The target is a DUF3168 domain-containing protein from Selenomonadaceae.

Target sequence: METIELEAQVYTALTNDSALVALLAKGAKSVYHLQAPGDKEDRCPFLVYTPISDVPALAGDDGEISHRVTVRIHITTLDGQYGGIYRQVHRIMEGLGFFRVQAIPYMENGEKTLIVDYRIGVDSTWQQ

Starting nanobody, numbered sequentially like the target: EVQLVESGGGLVQAGGSLRLSCVASGITLENNLLAWYRQPPGNERDWVATIDGDVTNYADSVKGRFTVSRDNAKNTLYLQMNSLEPEDTATYYCWDLDYDIWGQGTLVTVSS

Every structure and outcome here is a computational prediction, with nothing measured at the bench.

The first mutant is D52N, and predicted binding improves greatly over the starting design. Position 52 sits in the binder's CDR2, where aspartate lies against the target's R100 and forms a salt bridge with it. Asparagine gives up the charge but still touches and hydrogen-bonds to that arginine, and it adds hydrogen bonds to the target backbone at R100 and V101. An amide can donate hydrogen bonds as well as accept them, which probably suits this stretch of strand. Elsewhere, the binder's N57 gains a hydrogen bond to the target's Q102, and its D98 gains a backbone hydrogen bond with the target's R87. This mutant becomes the reference, the design that new swaps are built on and compared with.

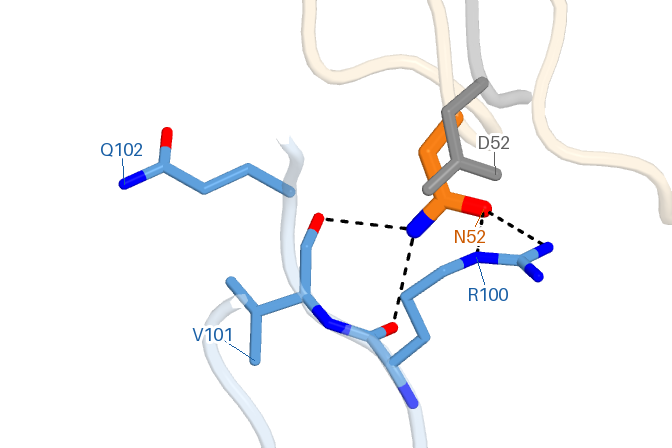
D52N with the old side chain in gray, the new one in orange, and target residues R100, V101 and Q102 in blue. These views use one predicted model apiece and draw its polar contacts as dashes; the discussion ignores those that don't recur across predictions.

Swap in D54G and the model gives a much weaker binder. Neither residue makes steady contact with the target, but its CDR2 neighbors suffer: T50 loses its hold on the target's A103 backbone and P105, and N57 loses its bond to Q102. Glycine's flexibility may unsettle the loop that positions them.

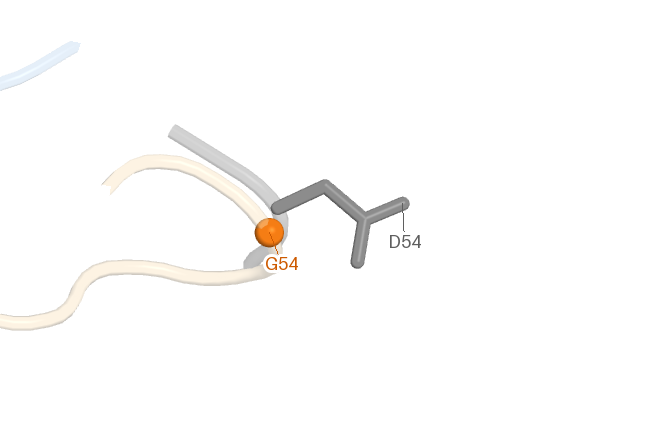
D54G, with no target residue near enough to be drawn.

V55I likely makes the binder far looser than the reference. This CDR2 valine only grazes the target's V101 and Q102. Isoleucine grazes V101 alone, and the binder's N57 again lets go of Q102. The extra carbon may nudge the loop, though such small contact changes hardly explain so large a drop.

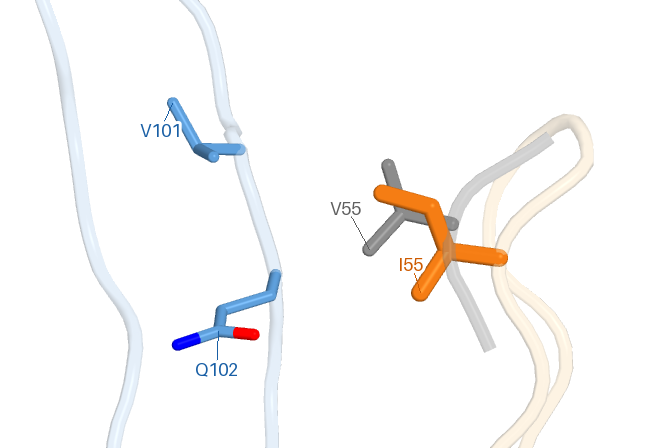
V55I beside target residues V101 and Q102.

With L33V, predicted binding heads steeply downward. In CDR1, leucine rests against the target's Y86, R100 and A103, spanning a helix and a strand. With valine, the model cannot place the binder reliably, so there are no new contacts to read. A shorter side chain plausibly fails to fill that space.

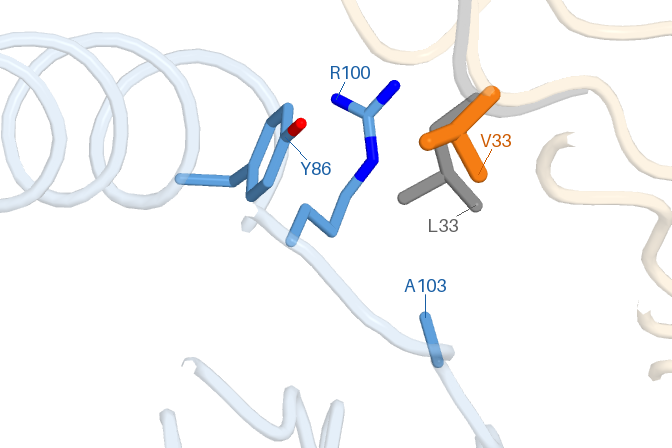
L33V laid onto the reference's pose, with target residues Y86, R100 and A103.

My read on L97D is probably a large loss in affinity. This CDR3 leucine nestles against the target's Y86 and L114, and the aspartate mutant has no trustworthy docked structure. Pressing a charge against an aromatic ring and a leucine is usually costly, which could be the reason.

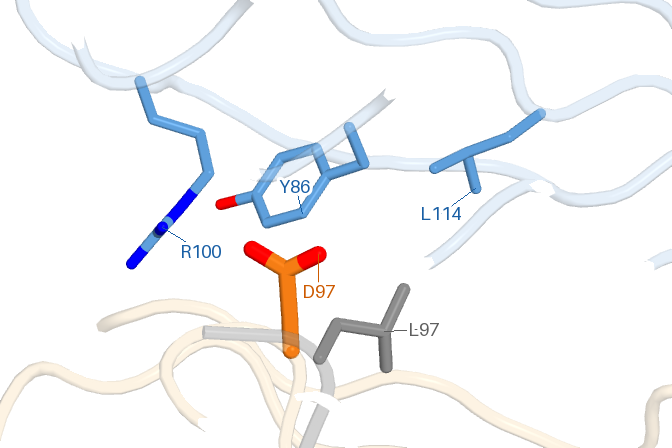
L97D laid onto the reference's pose, with target residues Y86, R100 and L114.

When L33W is modeled, the complex is strongly destabilized. Leucine's contacts with the target's Y86, R100 and A103 give way to an uncertain binding position. Tryptophan is hydrophobic too, but much bulkier. Together with the valine result, this suggests that shape matters here as well as greasiness.

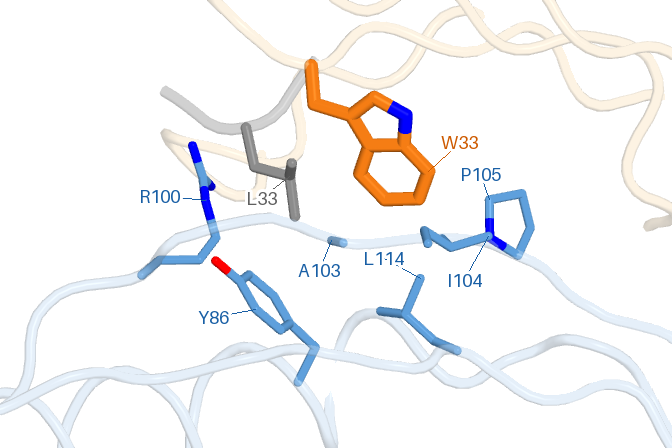
L33W among target residues including Y86, R100, A103 and L114.

The next mutant pairs T50I with Y99D, and the predicted binding call is an improvement. In CDR2, threonine hydrogen-bonds to the target's A103 backbone and touches P105. Isoleucine makes nonpolar contact with both, a natural match for alanine and proline, while the binder's N57 takes up a hydrogen bond to the A103 backbone. In CDR3, position 99 only brushes the target's R87 before and after, though aspartate puts a negative charge near it.

The binder's D100 also settles against R87, while its W47 and L97 lose contact with the target's I104 and L114, respectively. This mutant alone cannot divide the credit between the swaps. Both carry forward in the new reference.

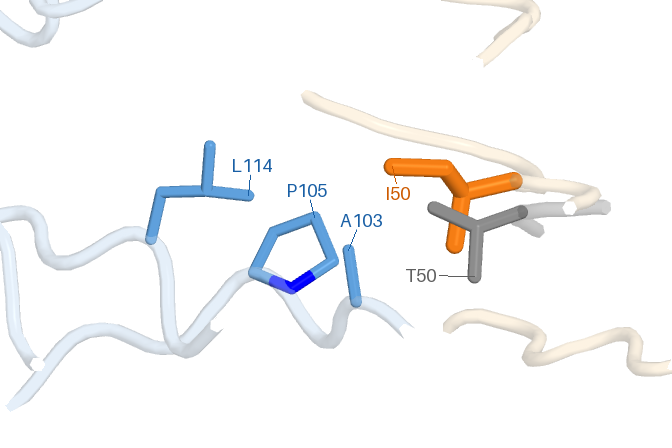
T50I, one of this mutant's two swaps, with target residues A103, P105 and L114.

Put in D99G and D100T, and the binder is expected to end up much weaker. In the reference, D99 sits at the edge of the target's R87, and D100 lies against G83 and R87 on the helix. The mutant cannot be placed with confidence. Removing both negative charges near an arginine may be responsible, as may a floppier CDR3.

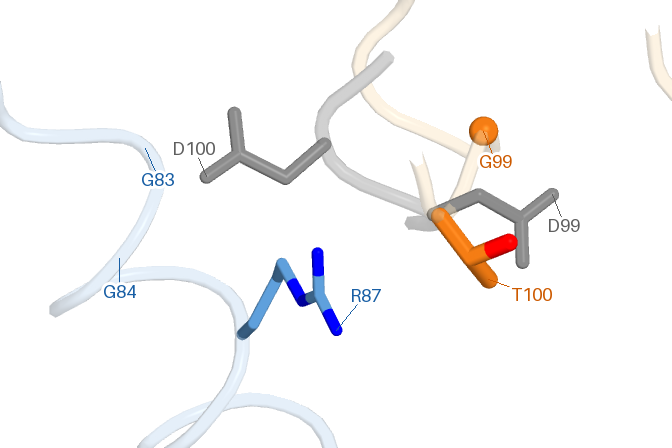
D99G and D100T near target residues G83, G84 and R87.

V55H with N57L likely loosens binding a great deal. Histidine loses valine's faint contact with the target's V101 and Q102. Leucine still leans on I104, but its side chain cannot hydrogen-bond, and the link to the A103 backbone disappears. The binder's N52 also loses its bond to the R100 backbone, and its D100 leaves R87. Weaker pairing with the target strand is a plausible cause, though either swap could be behind it.

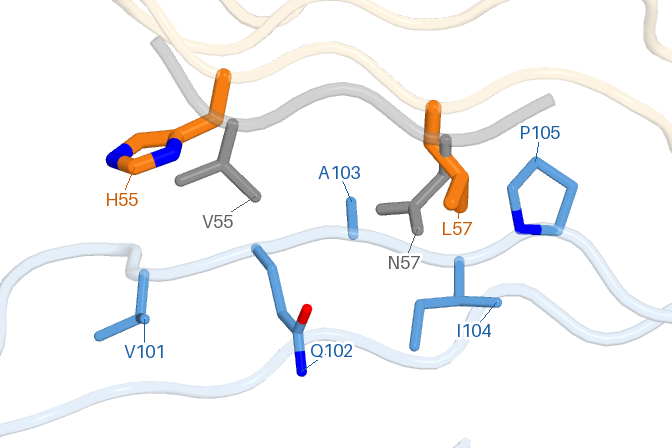
V55H and N57L along target residues V101 to P105.

For L97F plus D100H, the computed direction is sharply down. The binder's L97 normally touches the target's Y86, and its D100 touches G83 and R87. With rings at both positions, no dependable complex emerges. Crowding against the helix or the lost charge could explain this, and the two swaps cannot be separated.

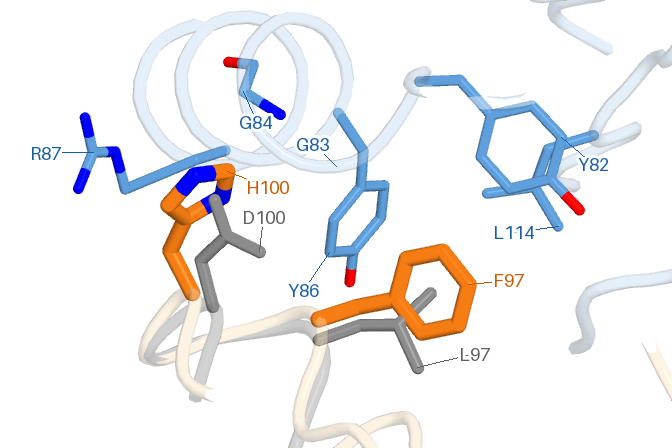
L97F and D100H with target residues including G83, Y86, R87 and L114.

I read N52D as a probable loss in affinity. Going back to aspartate restores the salt bridge with the target's R100 but forfeits the hydrogen bonds to the R100 and V101 backbone. This agrees with the first mutant: bonding to the strand itself seems to be worth more here than pairing charges.

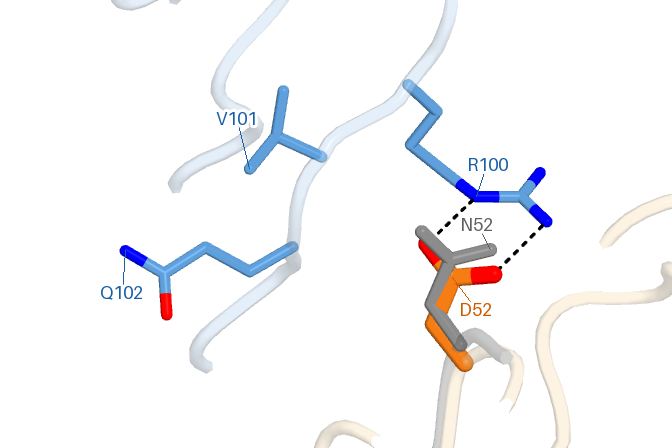
N52D facing target residues R100, V101 and Q102.

Modeling N31R with N32L leaves the complex far less stable. Both positions are in CDR1. Residue 31 keeps its backbone hydrogen bond with the target's R100, and residue 32 still just skims that arginine, so the contacts don't explain the result. A new positive charge near R100, or a change in the loop's preferred shape, might contribute.

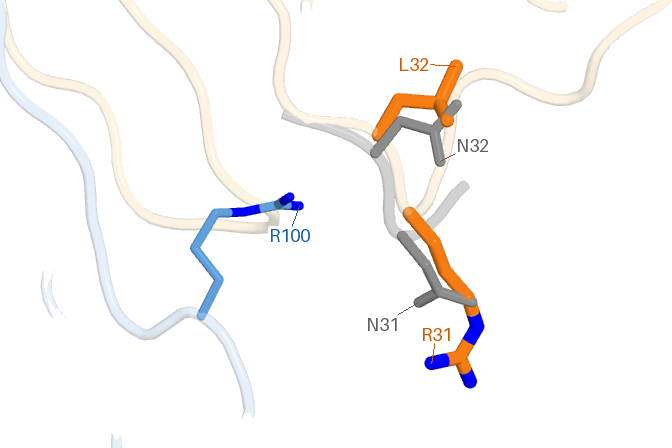
N31R and N32L next to the target's R100.

For L33M, the call is much weaker predicted binding. Methionine touches the same target residues as leucine: Y86, R100 and A103. Nearby, the binder's W47 gains contact with the target's I104 while its N57 loses it. These shifts explain little, but a flexible, unbranched chain may fill the site less snugly than leucine does.

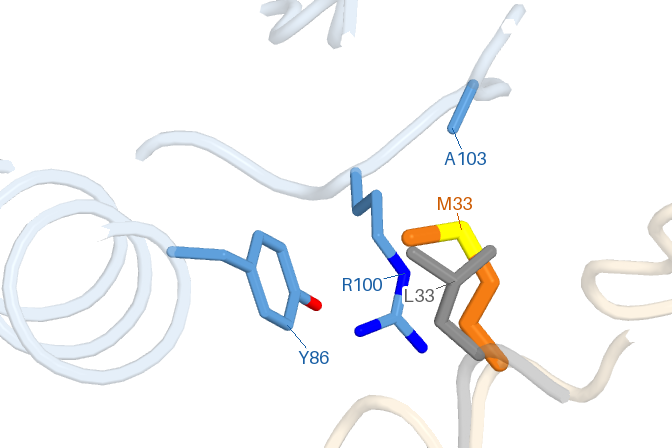
L33M against target residues Y86, R100 and A103.

Swap in N57Y and D99Y, and the predicted result is a far weaker binder. Tyrosine at 57 keeps contact with the target's I104 and both touches and hydrogen-bonds to Q102, but the bond to the A103 backbone is gone. Tyrosine at 99 stays at the fringe of R87, and the binder's D100 gains a hydrogen bond to the target's G84 backbone. The new contacts apparently fail to make up for the lost strand bond, the lost charge, or both.

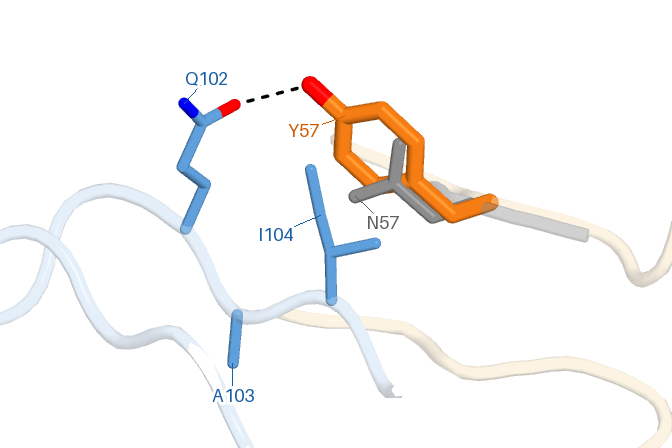
N57Y, one of this mutant's two swaps, with target residues Q102, A103 and I104.

L33T together with D100N likely makes a much looser binder. Threonine is small and polar for leucine's spot among the target's Y86, R100 and A103, and asparagine removes a charge beside R87. The model finds no convincing placement. Given the other swaps at 33, threonine could be enough to cause this, so we learn little about D100N.

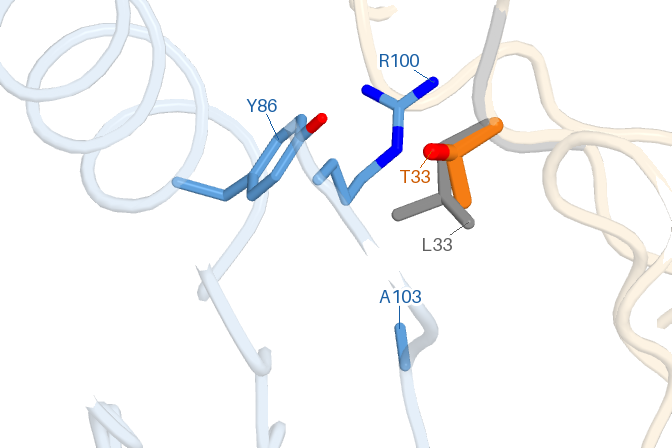
L33T, one of this mutant's two swaps, laid onto the reference's pose with target residues Y86, R100 and A103.

Combining L97F and D100N sends predicted binding a long way down. These CDR3 positions face the target's Y86 and its G83 and R87, respectively, and again the binding position becomes uncertain. Asparagine is close to aspartate in size, so bulk at 100 is an unlikely cause. That leaves the larger ring at 97 and the missing charge as suspects.

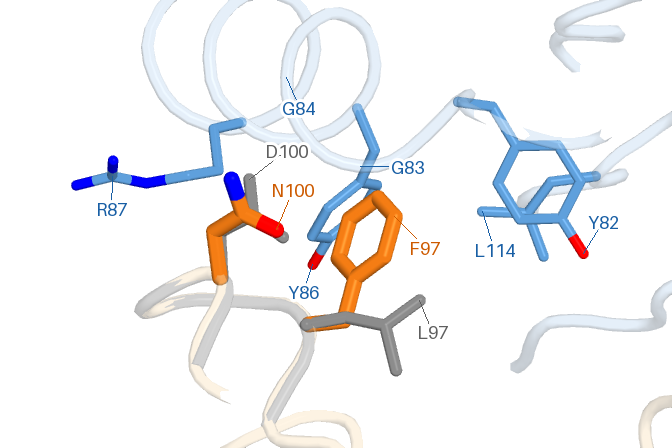
L97F and D100N laid onto the reference's pose, with target residues including G83, Y86, R87 and L114.

N57H probably costs affinity, by my reading. Histidine stays against the target's I104 but hydrogen-bonds to Q102 in place of the A103 backbone. The leucine and tyrosine mutants lose that same backbone bond, and this single swap strengthens the case that compact asparagine fits the strand best.

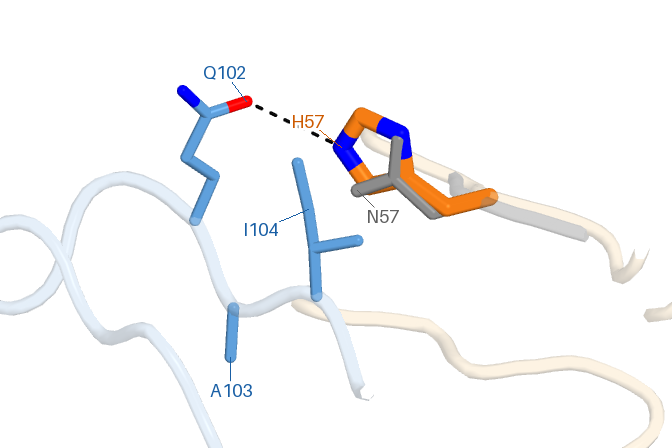
N57H beside target residues Q102, A103 and I104.

When D99Y is modeled alone, the complex is destabilized. Either side chain makes only glancing contact with the target's R87, so the difference may come from longer-range attraction between aspartate and arginine. Because this mutant keeps I50, it shows that D99 makes its own contribution to the reference. The drop is smaller than with N57Y included, suggesting that tyrosine at 57 carries a separate cost.

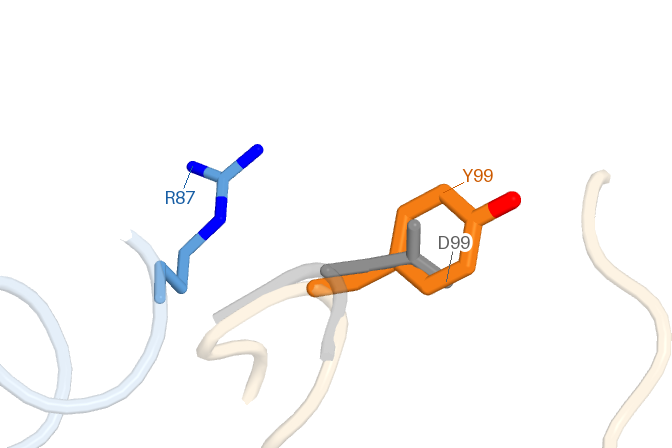
D99Y near the target's R87.

For L33Y with D99W, the prediction is greatly weakened binding. Tyrosine puts a ring into leucine's place among the target's Y86, R100 and A103, while tryptophan removes the charge near R87. The resulting structure is too uncertain to read contacts from. Both changes resemble earlier unfavorable swaps, but neither is isolated here.

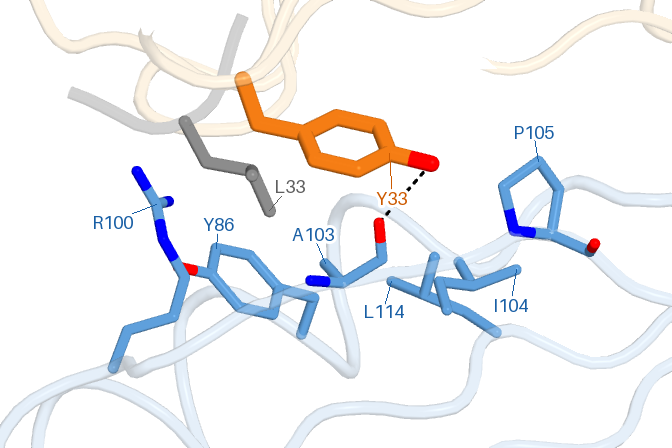
L33Y, one of this mutant's two swaps, with target residues including Y86, R100, A103 and L114.

The best design overall carries D52N, T50I and Y99D. It has a confidently modeled interface and is predicted to bind far better than the starting nanobody.

Final sequence: EVQLVESGGGLVQAGGSLRLSCVASGITLENNLLAWYRQPPGNERDWVAIINGDVTNYADSVKGRFTVSRDNAKNTLYLQMNSLEPEDTATYYCWDLDDDIWGQGTLVTVSS

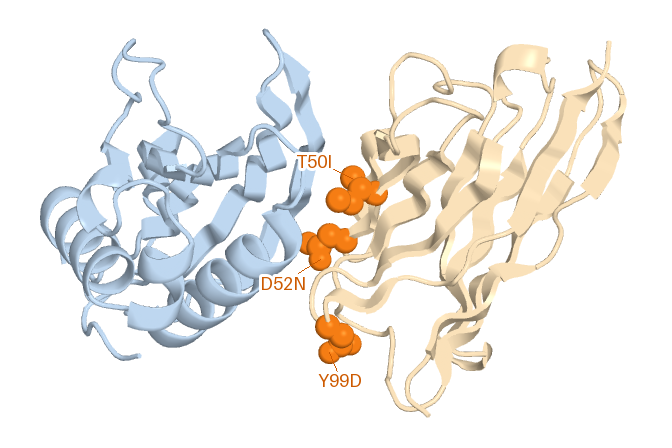
The final complex, with the target in pale blue, the binder in pale orange, and the side chains that differ from the start as orange spheres.

Along the target strand from R100 to P105, the predictions favor small amides that can hydrogen-bond to the backbone: binder N52 for R100 and V101, and binder N57 for A103. Beside them, nonpolar I50 suits A103 and P105, although its benefit is never tested separately. Where that strand meets the helix at Y86, the preference is for leucine at binder position 33, since smaller, larger and more flexible replacements all fare much worse.

On the helix, the predictions favor a hydrophobic L97 against Y86 and an acidic CDR3 near the target's arginines. The binder's D98 hydrogen-bonds to Y86 and forms a salt bridge with R100, while its D99 and D100 sit by R87. Aspartate at 99 has direct support, whereas 100 only ever changes alongside another position. The rest of the modeled interface includes contacts whose residues are never swapped: binder Y37 with target Y82, W95 with Y82 and G83, W47 with P105, and E44 with K112.

The predictions argue against a charge at binder position 97, against stripping acids from CDR3, and against trading backbone hydrogen bonds at 52 or 57 for side-chain contacts. They also favor keeping D54, V55 and the N31 and N32 pair, where swaps carry a heavy predicted cost even though those side chains have little direct contact with the target.